# A helical minibinder and its interface with an acetyltransferase

The starting design is a 67-residue minibinder that lays its second and third helices against a helix and the neighbouring strands and loops of its target, 2,3,4,5-tetrahydropyridine-2,6-dicarboxylate N-acetyltransferase from Planctomycetota. Every structure and binding outcome here is computed, not measured.

Target: MDGPVYPKLGRGVYIAPTAYVAGHVTLGDECTVMHQVVIRGDVSRIVIGARVNVQDGTIVHTKTGVDMAIADDVGIGHRAVVHCLRVGPHSLIGIGSIVLDDAVIGRDCIVAAGAVVPPGMQVPDGRVVAGVPARVVRDVRETDREYITFVIENYRRLNREHVAGKFPNAAPGG

Starting binder: SDAFTEEEVREILQEFKDAGMSRFDAIQTAFEKLILEFSGADDAVLREQFKLIKRVAKELYPDEYDN

Computed backbone of the complex, before any changes:
């Protein structure tokens, strides 16, 4: 029995006090992990690149024996479930969406809010997928790419603000 | 149609504000709703919609960060 396994964290990582980040997890520089997020690398390795935001309530896990990779500059919306093989760089996983086993999300993609990407689905670079089950509905356009960057940059700002203690939790009875 | 009207954007964002969302979260949620509702929109429409969402959000959240 090996000793405890701890995640490896890059520089400038923010992890909210109510998040659970454990096991064989790597978080690259300037990642932001918000409240009540679960990133659980207990059955496989999870490697997350730089400047990834994992928004409140999101679950990141994968099946036993299948390592997961999330590339640089990915935004992962509130209450998403990322349980897939790969998410390419500069992609957005929309609020409340679900990305299932062995699915691959390419570079510059958007998984629309509430979508369920079925197991094994291969989303080519530059696509928007939507629905239950998700289907490609259009190509990503320049405004979509600007929107993805807008989300990433906002979370880099929020990261610095949270690290600086700008938003302390309320203390009733104080 | 293939876009929200300004009044629709205002109603959507007002609902989010009343629910306690920050300006940024409201913008993010509204744009993702746009993506879901108007999958056929071209870039010119998306650009005008994104500008509209940001502008109305700034009007509804006057005390928040200006970027």
């Amino acid at each position: 029995m090996d000793g405890p396994v701890y995640p490896k964290l890059g520089r400038g990582v923010y992890i909210a006090p109510t998040a659970y980040v454990a096991g064989h997890v790597t978080l690259g520089d300037e990642c932001t992990v918000m409240h009540q997020v679960v990133i659980r690398g207990d059955v496989s390795r999870i490697v997350i690149g730089a400047r990834v935001n994992v928004q409140d309530g999101t679950i990141v896990h994968t099946k036993t024996g299948v390592d997961m990779a999330i590339a640089d500059d990915v935004g992962i919306g509130h209450r998403a479930v990322v349980h897939c093989l790969r998410v390419g760089p500069h992609s957005l996983i929309g609020i409340g969406s679900i990305v299932l086993d062995d699915a691959v999300i390419g570079r510059d993609c958007i998984v629309a809010a509430g979508a369920v990407v079925p197991p094994g689905m291969q989303v080519p670079d530059g696509r928007v997928v939507a629905g239950v089950p998700a289907r490609v509905v259009r190509d990503v356009r320049e405004t979509d790419r600007e929107y993805i960057t807008f989300v990433i940059e906002n979370y880099r700002r929020l990261n610095r603000e949270h690290v600086a203690g700008k938003f302390p939790n309320a203390a009733p009875g104080g | 149609s293939d876009a929200f009207t300004e009044e629709e954007v205002r109603e959507i964002l007002q609902e989010f504000k009343d629910a306690g969302m920050s300006r940024f979260d409201a913008i993010q949620t509204a744009f993702e709703k746009l993506i879901l509702e108007f999958s056929g929109a071209d870039d010119a429409v998306l650009r005008e919609q994104f500008k509209l969402i940001k502008r109305v959000a700034k009007e509804l959240y006057p005390d928040e960060y200006d970027n």

The binder's Phe24, Ile27, Phe31 and Phe50 cover the target helix from Thr143 to Tyr155. Binder Asp43 hydrogen-bonds to the start of that helix, while Ile35 rests on the target's Ile110 in a nearby strand. Each variant is made from the current lead, the best design so far, and mutations always refer to the binder.

## Helix 2 and the surface it covers

The first variant combines Phe24Leu and Leu36Thr, for a predicted gain. Leu24 keeps the old ring's packing against target Phe150, Asn154 and Tyr155 but gives up Val151. Position 36 only grazes the target near Ala113, before and after. Elsewhere, binder Asp25 picks up target His78, and binder Gln28 leaves target Ile95. This comparison cannot divide the credit, and both mutations pass into the current lead.

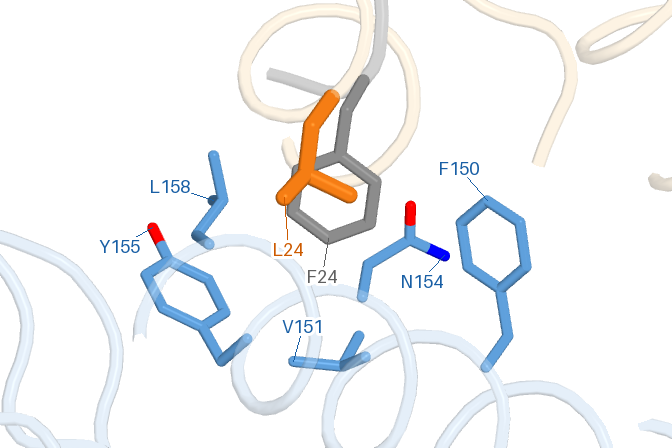
Phe24Leu, with the old side chain in gray, the new in orange, and target Phe150, Val151, Asn154, Tyr155 and Leu158 in blue. The close-ups each come from a single predicted structure, whose polar contacts are dashed; a bond that most other predictions lack is treated as absent in the text.

Gln28Thr, Glu32Trp and Arg47Asp together score far below the current lead. The original side chains make polar links to the target: Gln28 to Gln55, Glu32 to Tyr147 and the Ile95 backbone, and Arg47 to Glu146 through a salt bridge. The variant cannot be placed reliably, so crowding by tryptophan and repulsion between acids are only possible explanations.

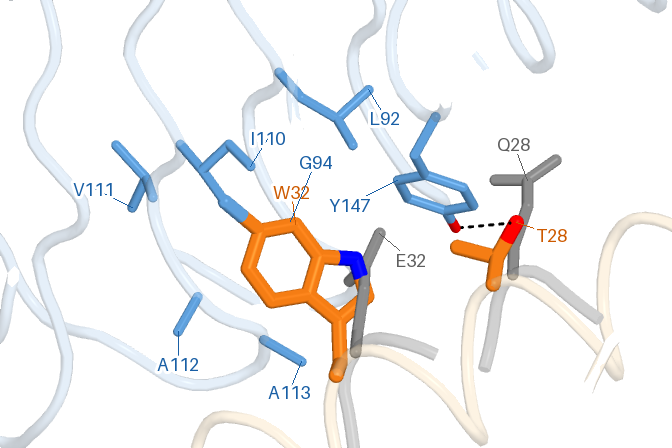
Glu32Trp and Gln28Thr near target Leu92, Gly94, Ala113 and Tyr147.

With Lys17Leu and the reversion Leu24Phe, predicted binding is weaker. Position 17, in helix 1, has no lasting target contact as either residue. Phe24 regains target Val151, so touching more of the target need not improve a design.

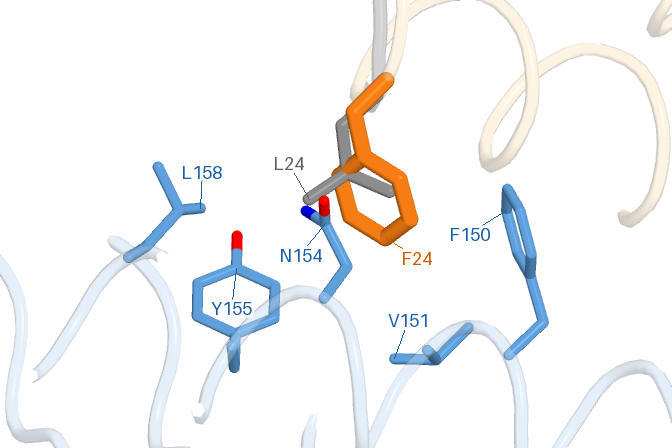
Leu24Phe beside target Phe150, Val151, Asn154 and Tyr155.

Glu32Asp with Asn67Val scores about level with the current lead and is not kept. The shorter Asp32 still hydrogen-bonds to target Tyr147 but loses the Ile95 backbone. At the binder's tail, Val67 packs against target Glu153, Asn154 and Arg157, in an area that asparagine only brushes. These changes may offset each other, or each may matter little.

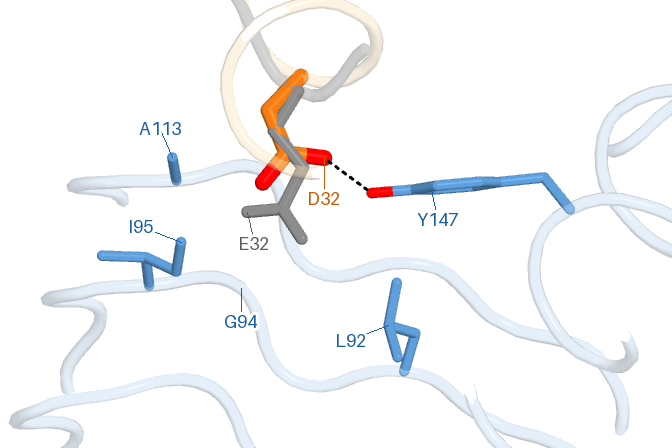
Glu32Asp with target Gly94, Ile95, Ala113 and Tyr147.

Pairing Phe31Lys with Ile35Asn brings a large predicted loss. In the current lead, Phe31 lies against target Thr143 and Tyr147, and Ile35 against Ile110. The variant has no dependable binding geometry, plausibly because a charged and a polar side chain replace a hydrophobic patch.

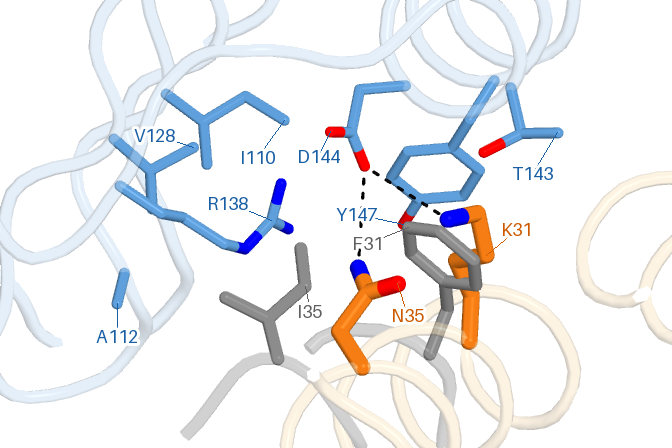
Phe31Lys and Ile35Asn facing target Ile110, Val128, Thr143 and Tyr147.

## The connecting loop and the face shared by helices 2 and 3

Ala41Leu leaves predicted binding about the same and is not carried forward. This loop position gains a backbone hydrogen bond to target Arg141, while binder Leu46 loses its packing on that arginine. A backbone bond does not require leucine, so the larger side chain seems to add little.

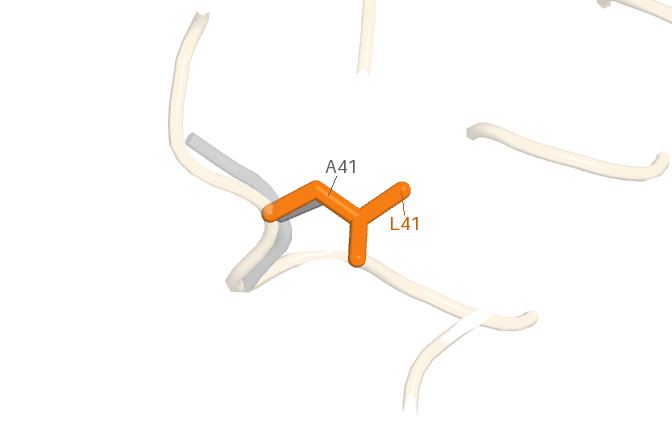
Ala41Leu, with no target residue close enough to be drawn.

Predicted binding is far weaker with Arg47Trp and Phe50Met. The pair removes the salt bridge to target Glu146 and the ring that sits among target Thr143, Tyr147 and Phe150. No trustworthy pose emerges, and either mutation could be responsible.

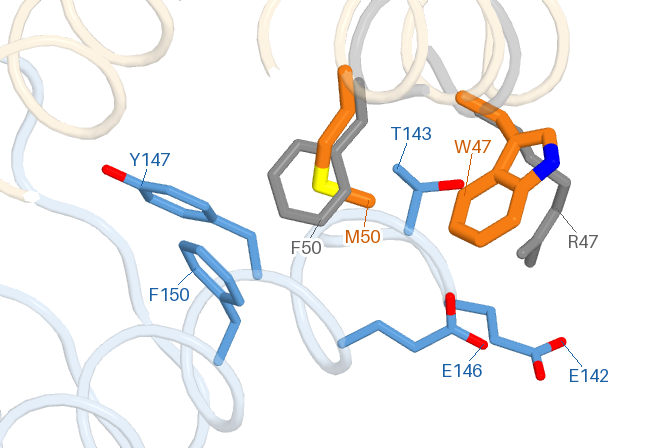
Phe50Met and Arg47Trp along target Thr143, Glu146, Tyr147 and Phe150.

Leu24Phe on its own scores below the current lead. Phenylalanine again reaches target Val151, and binder Gln28 recovers its packing on target Ile95. This isolates a preference for leucine at position 24, which the added contacts do not explain. Perhaps the smaller side chain lets helix 2 seat more comfortably.

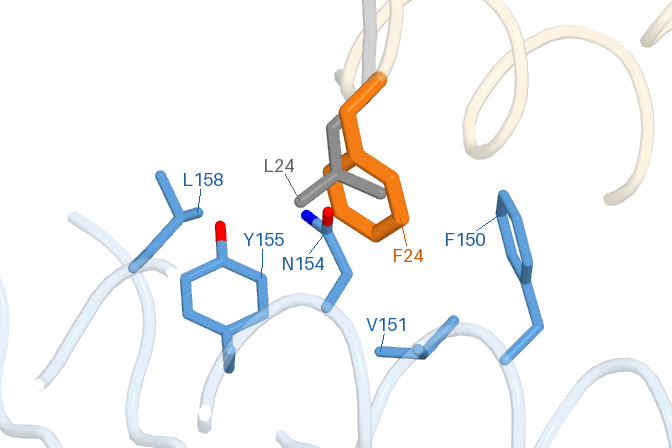
Leu24Phe among target Phe150, Val151, Asn154, Tyr155 and Leu158.

A variant carrying Ile35His and Phe50Asn shows a large predicted loss. It puts polar groups in place of the hydrophobic contacts with target Ile110 and with the Tyr147 and Phe150 rings. Burying such groups without partners is costly, a plausible cause, though the new pose is too uncertain to inspect.

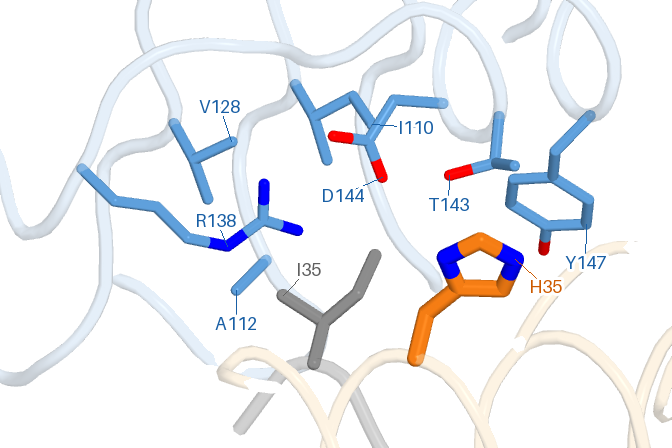
Ile35His near target Ile110, Ala112, Val128 and Arg138.

Ile35Phe plus Lys54Arg scores far below the current lead, where Ile35 touches target Ile110 and Lys54 lies on target Phe150. Hydrophobicity at 35 and charge at 54 are both preserved, which suggests a problem of size or shape. Without a reliable placement, it cannot be assigned to either site.

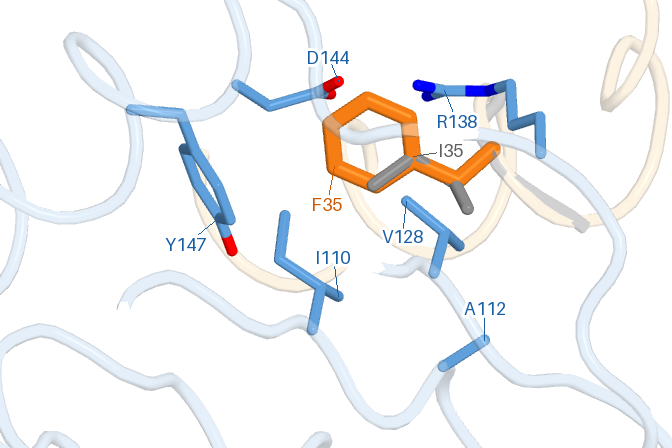
Ile35Phe, overlaid on the earlier design's pose, with target Ile110, Val128 and Arg138.

The single mutation Phe50Thr makes predicted binding far weaker. Replacing the ring that contacts target Thr143, Tyr147 and Phe150 is enough to leave the binder without a well-defined pose. Phe50 therefore looks like an anchor, filling a space that a small, partly polar threonine cannot.

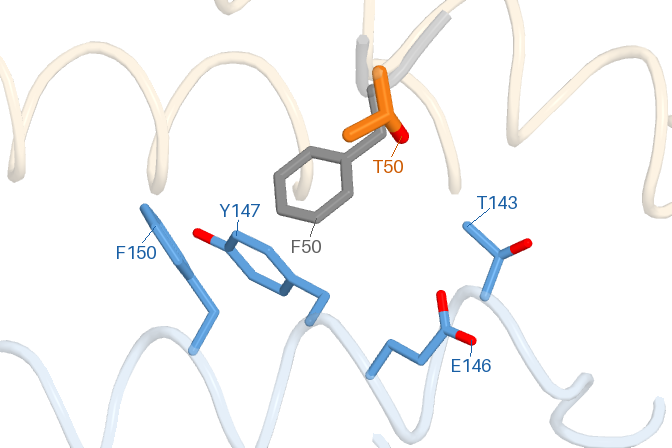
Phe50Thr opposite target Thr143, Glu146, Tyr147 and Phe150.

Combining Phe31Asp, Thr36Val and Phe50Tyr gives a large predicted loss, again with no credible pose. Aspartate removes the ring lying on target Tyr147 and may put an acid near target Asp144, whereas position 36 has little contact to lose. Tyr50 might struggle to fit its hydroxyl, but this variant does not test it separately.

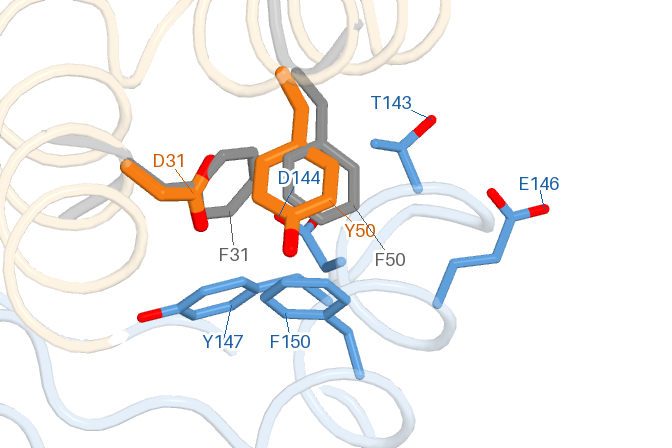
Phe50Tyr and Phe31Asp, overlaid on the earlier design's pose, with target Thr143, Asp144, Tyr147 and Phe150.

## Along helix 2 and its edges

Asp25Gln with Ser39Arg makes no real difference to predicted binding. Gln25 still touches target His78 but drops the hydrogen bond, and Arg39 contacts target Val137 just as serine does. Both positions appear tolerant, and the current lead stays.

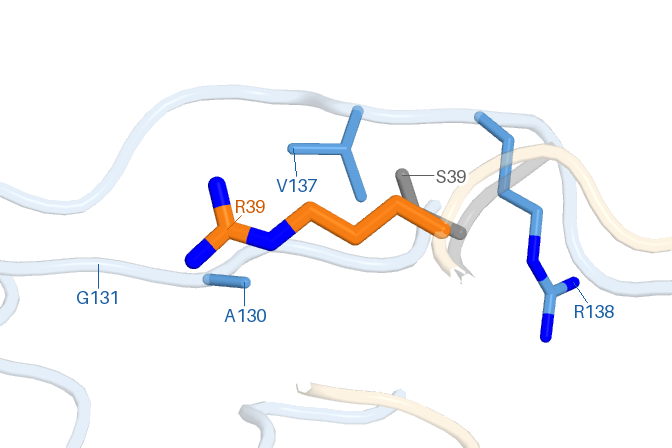
Ser39Arg near target Ala130, Gly131, Val137 and Arg138.

Glu32Asp, Ser39Pro and Asn67Val together score on a par with the current lead and are not adopted. Asp32 again keeps target Tyr147 and Ala113 while losing the Ile95 backbone. Pro39 stays on target Val137, and Val67 settles against target Asn154 and Arg157. Extra packing at the tail once more brings no net benefit.

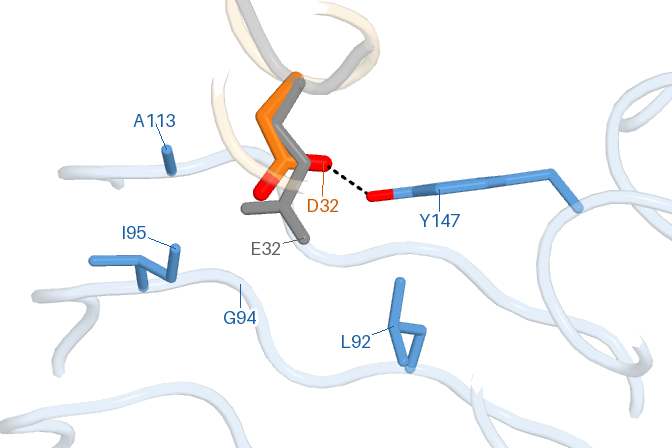
Glu32Asp beside target Leu92, Ile95, Ala113 and Tyr147.

Phe31Tyr alone yields a predicted gain. The ring keeps its packing on target Thr143 and Tyr147 and adds a hydrogen bond to Asp144. The likely benefit is that the hydroxyl finds an acceptor without sacrificing the aromatic contact. Tyr31 joins the current lead.

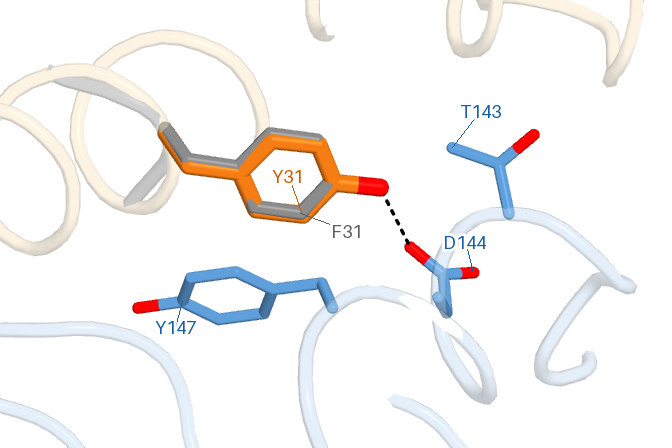
Phe31Tyr with target Thr143, Asp144 and Tyr147.

With Phe16Tyr, Gln28Met and Glu32Asp, predicted binding is stronger. Met28 gives up the hydrogen bond to target Gln55 and lies against Tyr147 and Val151, a surface suited to a flexible nonpolar chain. Asp32 bonds to the target's Ala113 backbone in place of Ile95 and Tyr147. Tyr16 makes no steady target contact, and binder Ser39 lets go of target Val137 and Arg138. Met28 is a tempting explanation, since earlier Asp32 variants score level, but no mutation is isolated here. All three enter the current lead.

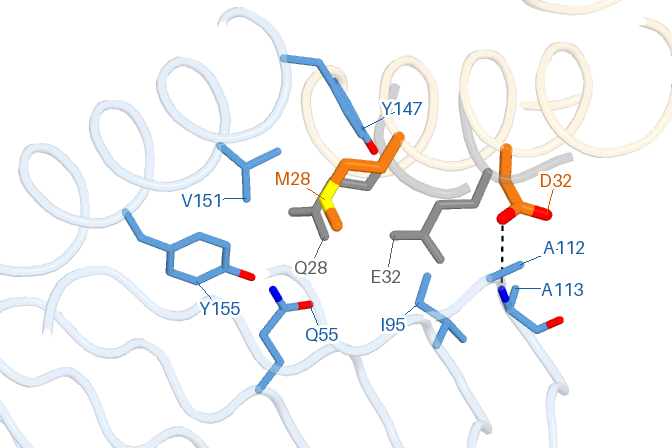
Glu32Asp and Gln28Met among target Gln55, Ile95, Ala113, Tyr147 and Val151.

## The ends of the target helix and the adjacent strands

Leu24Met, Asp42Gln and Asp43Tyr produce a large predicted loss. Asp43 hydrogen-bonds to target Thr143 and to the backbone of Glu142 and Thr143, a natural role for a carboxylate at the exposed amides where a helix begins. Tyr43 packs there but makes none of those bonds, the likeliest cause. However, Met24 also trades target Tyr155 for Val151, and position 42 loses a faint contact with target Arg141.

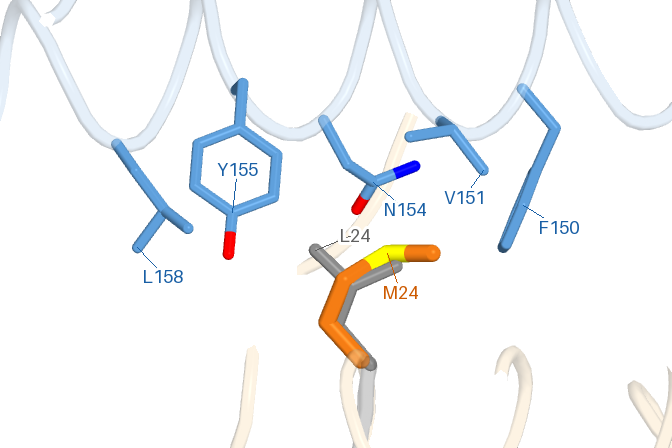
Leu24Met against target Phe150, Val151, Asn154 and Tyr155.

Ile35Phe with Arg47Asn scores far below the current lead. Phe35 extends beyond target Ile110 to Val128 and Arg138, and Asn47 retains the backbone hydrogen bond to target Thr143, so lost contacts do not explain the result. Both Phe35 variants fare poorly, hinting that the ring is too bulky, although removing a positive charge near target Glu146 may also matter.

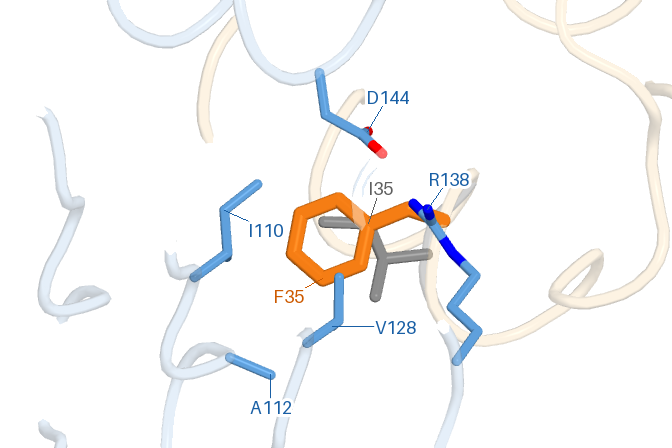
Ile35Phe surrounded by target Ile110, Ala112, Val128, Arg138 and Asp144.

## The whole interface

The best design overall carries Phe16Tyr, Phe24Leu, Gln28Met, Phe31Tyr, Glu32Asp and Leu36Thr. It scores far above the starting design, and its interface is predicted with confidence.

Final binder: SDAFTEEEVREILQEYKDAGMSRLDAIMTAYDKLITEFSGADDAVLREQFKLIKRVAKELYPDEYDN

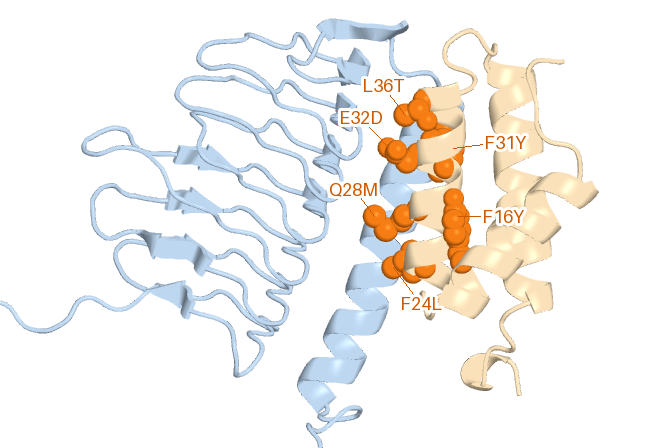
The final complex, with the target in pale blue, the binder in pale orange and side chains that differ from the start as orange spheres.

The predictions favor a binder that covers the target's Tyr147 and Phe150 with well-fitted hydrophobic side chains. Single mutations give the clearest guidance: phenylalanine at binder position 50, tyrosine at 31 to reach target Asp144, and leucine over phenylalanine at 24. Combined mutations support, less directly, isoleucine at 35 against target Ile110, aspartate at 43 to cap the target helix, and methionine at 28 alongside aspartate at 32.

Binder positions 25, 39, 41 and 67 appear to accept the substitutions tried, with little to gain. The changes to avoid, by these predictions, are small polar or charged residues at 31 and 50, polar or bulky aromatic residues at 35, and any replacement at 43 that gives up its hydrogen bonds.